# Minibinder design against an Actinomycetes carrier domain-containing protein

The target is a carrier domain-containing protein from Actinomycetes.

Target sequence: MPDTQPTPLDLEDLRRTIAEVFCVDPGEVTDETRFVEDLGGDSLLALEVIVALEKKYTVRFAESDVRALTTLPRTYDVLADKLGAHG

Starting minibinder: PSKEDRERERWIRRNYKEIKREMIEIAEAVGAEEFKKYLESLDEEELLRNLEELLEIIHELRKELRKREREERRREKRGRKKKKNN

All structures here are computed, and every outcome comes from scoring a predicted interface, not from measurement.

Mutant 1. The edits are E to Q at position 22, L to I at 54 and L to M at 55. Predicted binding is weaker than for the starting design, which remains the template. Q22 keeps the hydrogen bonds to the backbone of target S43 and L44 without putting a negative charge beside target D42. M55 adds target L44 and E48 to its neighbours, while position 54 makes no lasting contact. Binder H59 loses target E20, but the contacts offer no clear explanation for the decline.

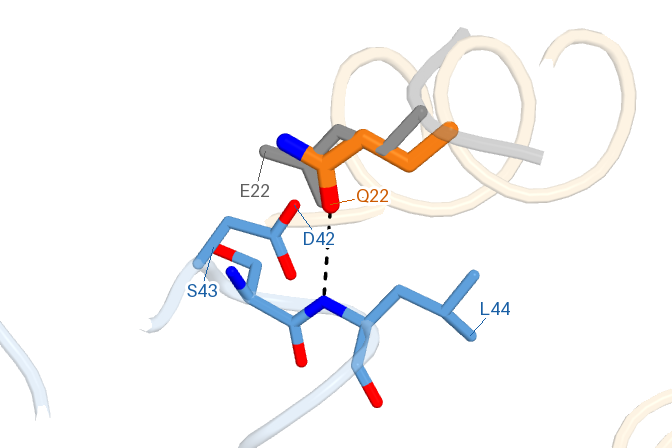
E to Q at position 22 beside target D42, S43 and L44, with the old side chain gray, the new one orange and target residues blue. Throughout, dashed lines are the polar contacts of just the one model drawn; the text goes by what most predictions agree on, which may be fewer bonds.

Mutant 2. Changing E to Q at position 18, L to F at 51 and K to G at 63 is expected to reduce affinity. Binder E18 hydrogen-bonds to target S43, which Q18 only grazes. F51 meets target L47 as the leucine does, and position 63 stays peripheral. Binder W11 loses target A46 and binder I19 loses target S43 and L44, suggesting a looser fit along the first helix.

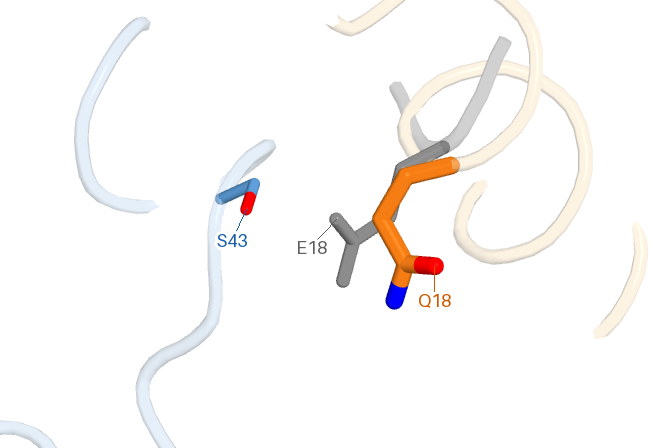
E to Q at position 18, with target S43.

Mutant 3. This mutant combines E to D at position 18, L to F at 51 and L to M at 55, and is far inferior by the score. The shorter D18 gives up the hydrogen bond to target S43. F51 spreads across target L47 and V51, while position 55 moves from that pair to target L44 and E48. Binder I19 loses target L44. The larger ring may disturb how its neighbours share this hydrophobic patch.

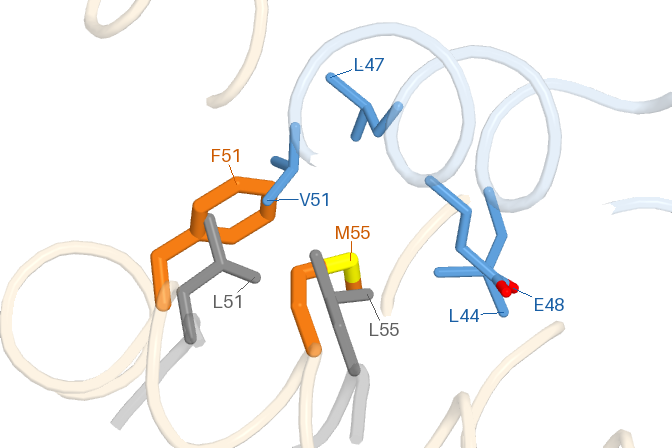
L to M at position 55 and L to F at 51, with target L44, L47, E48 and V51.

Mutant 4. The edits are L to F at position 51, E to W at 52, L to I at 55 and R to L at 66. Predicted binding is much weaker. W52 reaches target V51, but I55 trades target L47 for E48. L66 still rests against target C23, yet cannot donate the arginine's hydrogen bond to that backbone. As in both earlier mutants with F51, binder I19 parts from target L44.

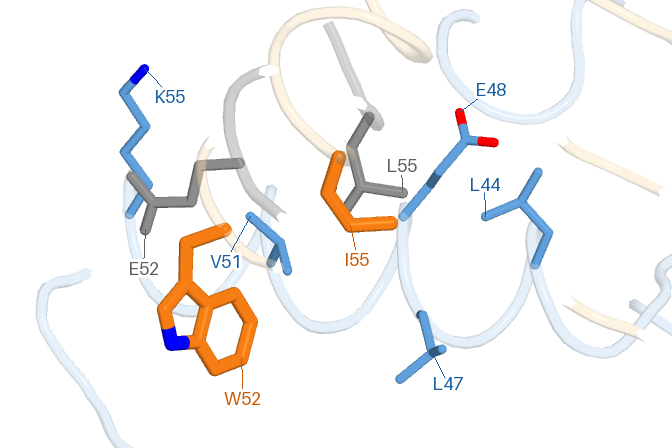
L to I at position 55 and E to W at 52, with target L44, L47, E48, V51 and K55.

Mutant 5. With L to F at position 55, H to S at 59 and R to L at 66, the design is inferior by the score. F55 covers more than the leucine, adding target L44 and E48. However, the small S59 no longer reaches target E20, and L66 again lacks the hydrogen bond to target C23. These losses may outweigh the broader coverage.

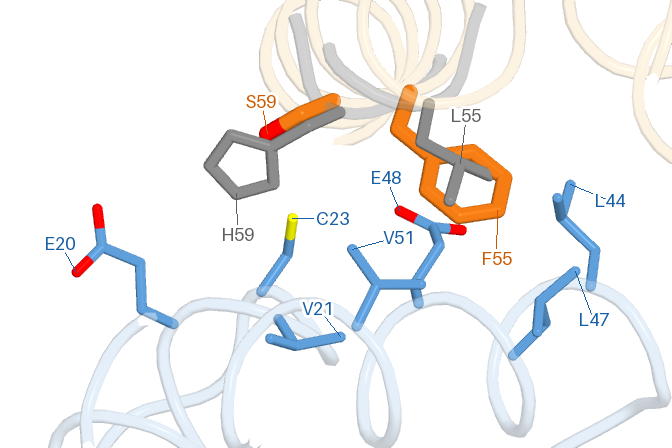
L to F at position 55 and H to S at 59, with target E20, V21, C23, L44, L47, E48 and V51.

Mutant 6. Replacing E with W at position 7, E with Q at 52 and H with W at 59 is expected to reduce affinity. W7 extends beyond target A62 to E63 and V66 and hydrogen-bonds to the backbone of target F61. Meanwhile, binder R14 loses its salt bridge to target E63, and binder L55 loses target V51. W59 leaves target E20, and Q52 has no stable partner. The gains at position 7 thus come with losses along both contacting helices.

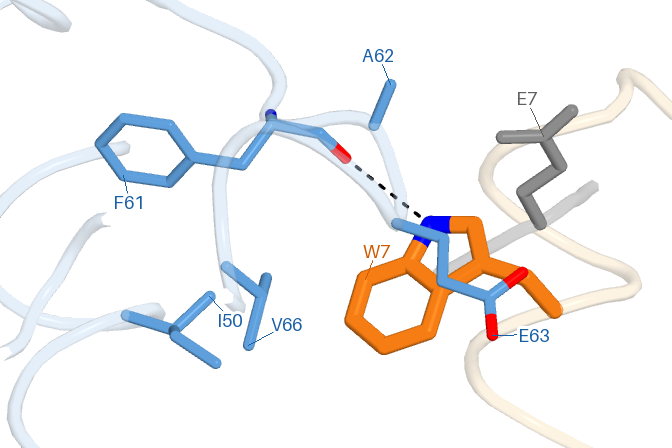
E to W at position 7, with target I50, F61, A62, E63 and V66.

Mutant 7. The edits are E to Y at position 7, E to P at 22, L to M at 51 and K to E at 63. Predicted binding weakens. P22 stays against target D42 and L44 but forms neither backbone hydrogen bond, and proline can also strain a helix. Y7 only skims the area around target A62, and binder I19 loses target L44. M51 retains target L47, while binder E63 settles against target C23.

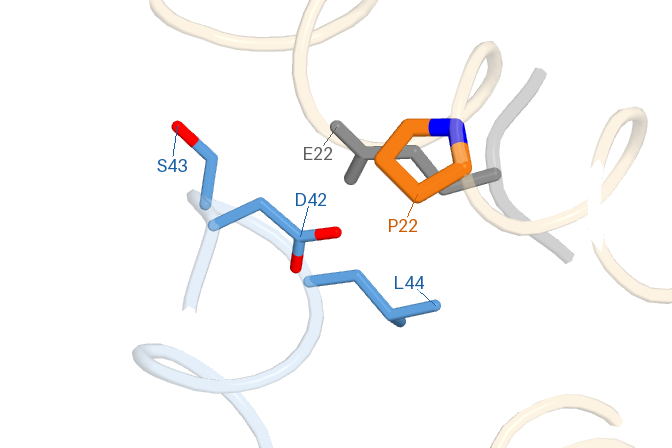
E to P at position 22, with target D42, S43 and L44.

Mutant 8. Changing E to Q at position 22, E to V at 52 and L to M at 55 is expected to enhance affinity, and this design becomes the template. Q22 removes the like-charge pairing with target D42 and keeps the hydrogen bond to the backbone of target L44. The flexible M55 holds target L47 and V51 and adds E48. V52 makes no lasting contact. Mutant 1 shares Q22 and M55, so the different outcome points to V52 helping, I54 hurting, or both, presumably indirectly.

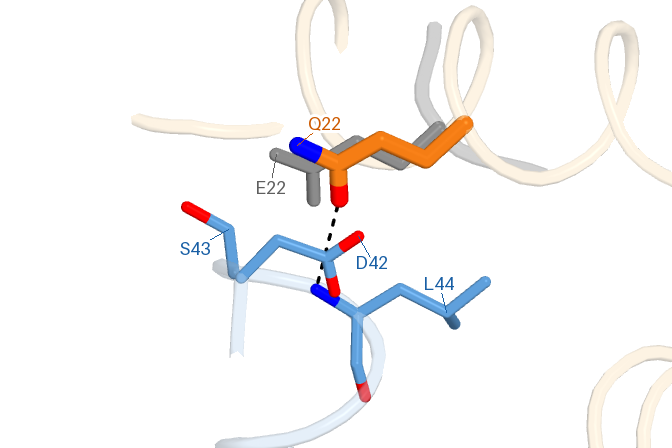
E to Q at position 22, with target D42, S43 and L44.

Mutant 9. This mutant carries S to A at position 2, I to M at 19, R to Y at 62 and R to Y at 66. It is far inferior to the new template by the score. Both tyrosines remain against target C23, but the salt bridge from position 62 to target E48 and the backbone hydrogen bond from position 66 disappear. M19 exchanges target L44 for L47, and position 2 lies off the interface. New hydrogen bonds from binder Q22 and H59 apparently do not compensate.

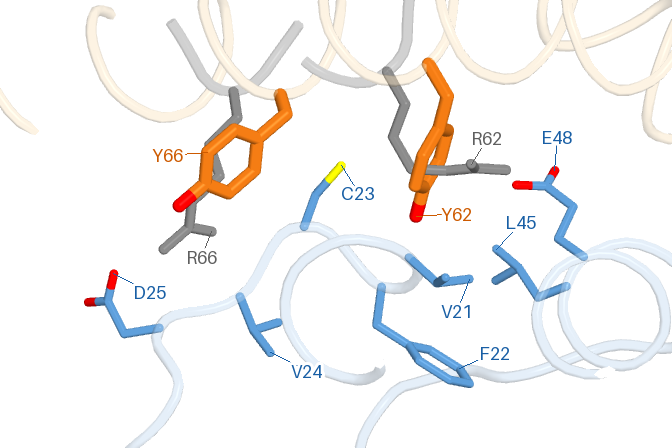
R to Y at positions 62 and 66, with target V21 through D25, L45 and E48.

Mutant 10. The edits are E to Q at position 4, I to V at 26 and R to M at 62. Predicted binding falls sharply. Binder R62 lies across target C23 and L45 and pairs its charge with target E48, whereas the neutral M62 hardly reaches the surface. Binder R66 also loses its hydrogen bond, suggesting that R62 helps seat this stretch of helix. Q4 keeps target R60 but drops F61 and A62, and position 26 remains marginal.

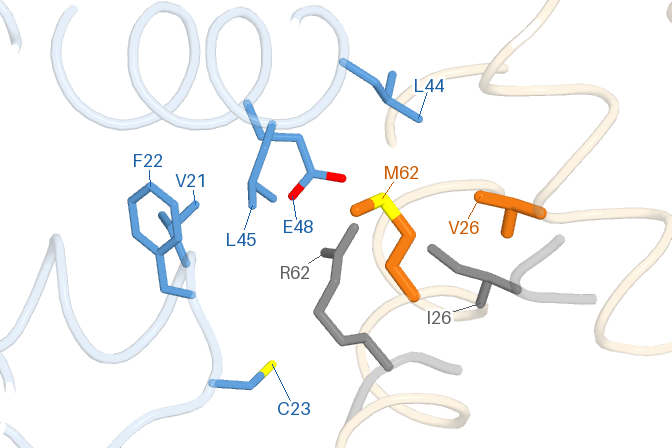
R to M at position 62 and I to V at 26, with target V21, F22, C23, L44, L45 and E48.

Mutant 11. Changing I to V at position 12, R to L at 14, Q to F at 22 and R to I at 66 is expected to reduce affinity greatly. V12 still meets target L47, while L14 loses a faint contact with target E63. F22 and I66 keep their neighbours but cannot hydrogen-bond to the backbone at target L44 and C23, respectively. Losing both polar links is a plausible cause.

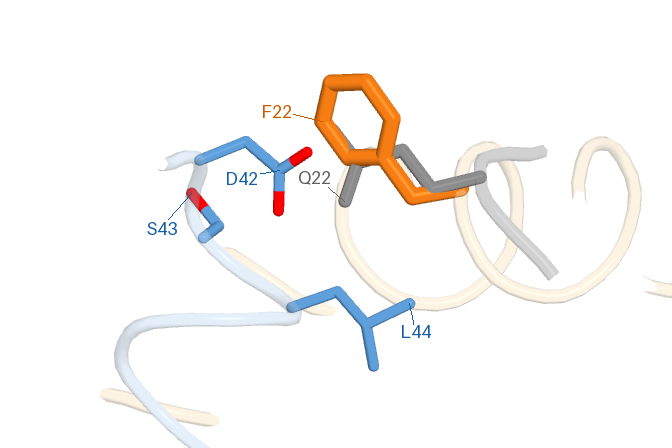
Q to F at position 22, with target D42, S43 and L44.

Mutant 12. The edits are P to S at position 1, Y to F at 16, E to A at 18 and I to L at 26. Predicted binding is stronger, and all four carry into the next template. None of the new residues makes a firm target contact, and A18 gives up the hydrogen bond to target S43. Elsewhere, binder E4 gains a salt bridge to target K82, though it also nears target D65, and binder R8 lies against target E54. The benefit may be indirect, perhaps through helix stability or positioning, and cannot be assigned to one edit.

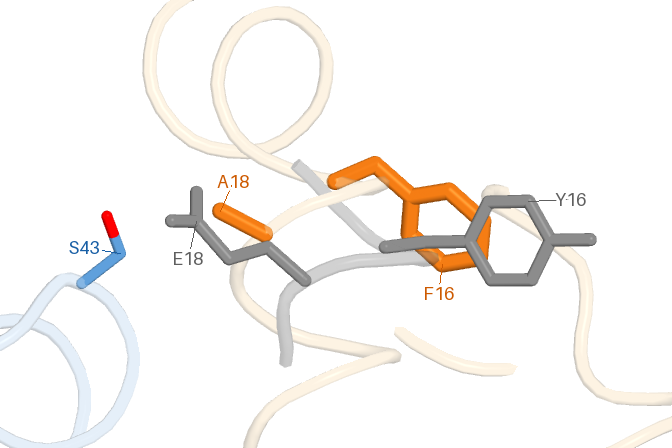
E to A at position 18 and Y to F at 16, with target S43.

Mutant 13. With R to K at position 14, L to I at 48, E to A at 72 and K to A at 83, the design is about level by the score, so the template stands. K14 preserves the salt bridge to target E63, suggesting that either positive side chain can serve. The other three positions are away from the interface.

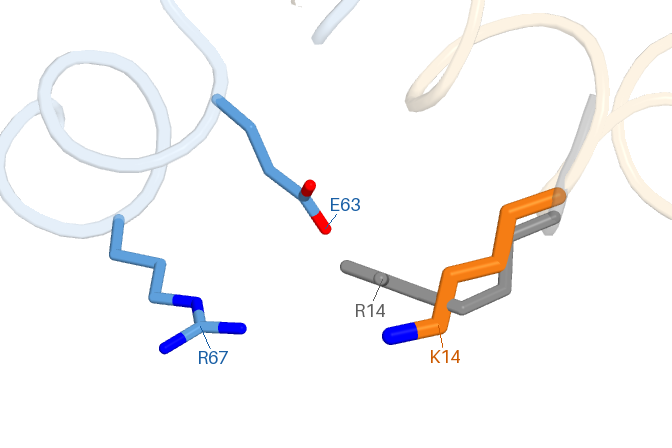
R to K at position 14, with target E63 and R67.

Mutant 14. This mutant has E to L at position 4, R to K at 8, Q to R at 22 and I to L at 58. Predicted binding is weaker. L4 forfeits the salt bridge to target K82, while K8 keeps the one to target E54 but leaves target R60. R22 pairs with target D42 at the cost of both backbone hydrogen bonds. L58 draws back from target L44 and E48, and binder W11 loses target I50, so several losses could contribute.

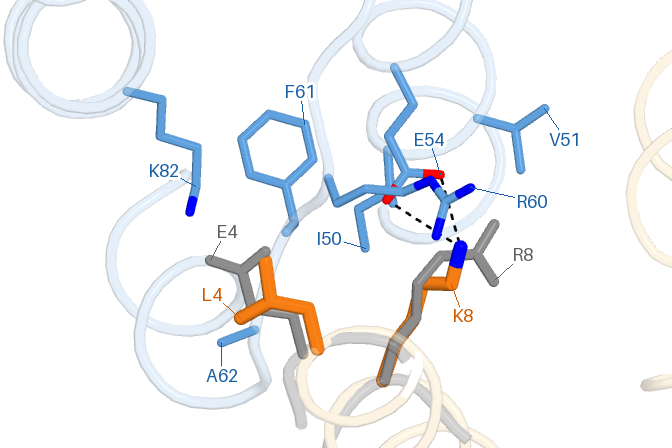
R to K at position 8 and E to L at 4, with target I50, V51, E54, R60, F61, A62 and K82.

Mutant 15. The edits N to D at position 15, Q to R at 22 and R to F at 66 give a design that is inferior by the score. D15 gains a hydrogen bond to target S43, and R22 again forms a salt bridge with target D42. Yet position 22 loses its bonds to the backbone of target S43 and L44, and position 66 loses those to target F22 and C23. The backbone interactions appear to be worth more than their replacements.

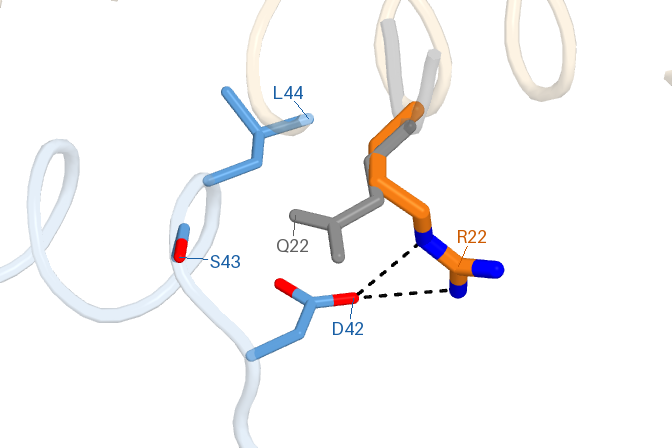
Q to R at position 22, with target D42, S43 and L44.

Mutant 16. Changing Q to L at position 22, M to N at 55 and R to M at 62 is expected to reduce affinity substantially. L22 has no polar group to offer the target backbone. The short, polar N55 lets go of target L44 and L47, and M62 loses target C23 and the salt bridge to target E48. Binder H59 now hydrogen-bonds to target E48, which seemingly cannot make up for losses at three sites.

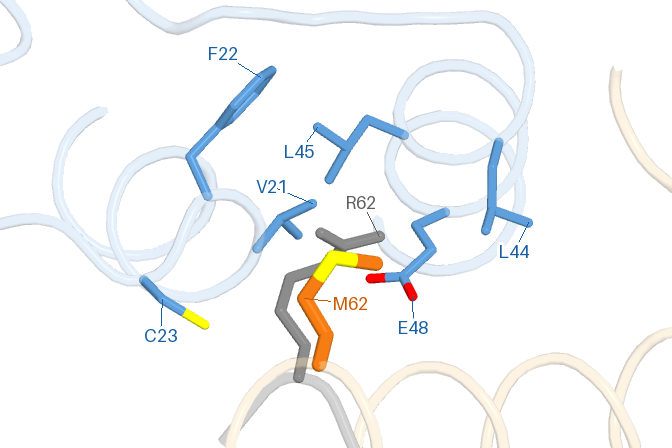
R to M at position 62, with target V21, F22, C23, L44, L45 and E48.

The best design overall is mutant 12, which also carries the edits of mutant 8. Its interface is modelled with confidence, and its predicted binding is much stronger than that of the starting design.

Final sequence: SSKEDRERERWIRRNFKAIKRQMIELAEAVGAEEFKKYLESLDEEELLRNLVELMEIIHELRKELRKREREERRREKRGRKKKKNN

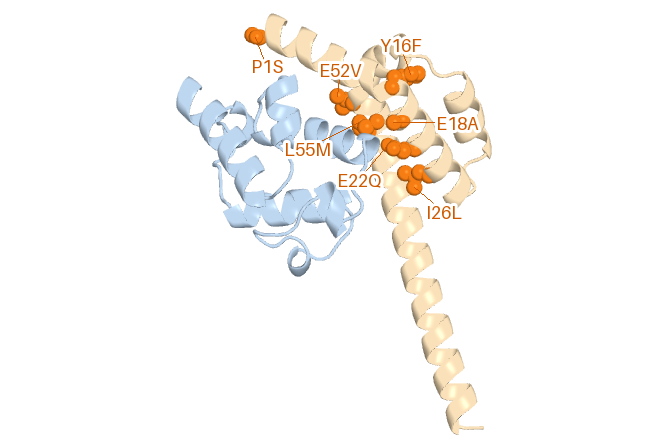
The final complex, with the target pale blue, the binder pale orange and side chains that differ from the start shown as orange spheres.

The predictions favor a hydrophobic centre with polar anchors around it. Binder I12, I19, M23, L51, M55 and I58 cover the patch formed by target L44, L47 and V51, while binder W11 spans target A46, L47, I50, E63 and V66. Around this centre, the favored residues are arginine at binder position 62 for target E48, arginine at 66 for the backbone of target F22 and C23, and neutral glutamine at 22 for the backbone of target S43 and L44. At the other end, binder R8 pairs with target E54, R or K at binder position 14 with target E63, and binder E4 and D5 with target K82 and R60, respectively.

The predictions disfavor replacing R62, which accompanies a large decline each time, or R66, which always accompanies a decline. They also disfavor designs with phenylalanine at 51, asparagine at 55, aromatic residues at 7, or proline, arginine or hydrophobic residues at 22. Since the edits always come in groups, these are patterns and not isolated effects. Overall, the modelled interface rewards keeping its anchors more than adding bulk or extra contacts at their expense.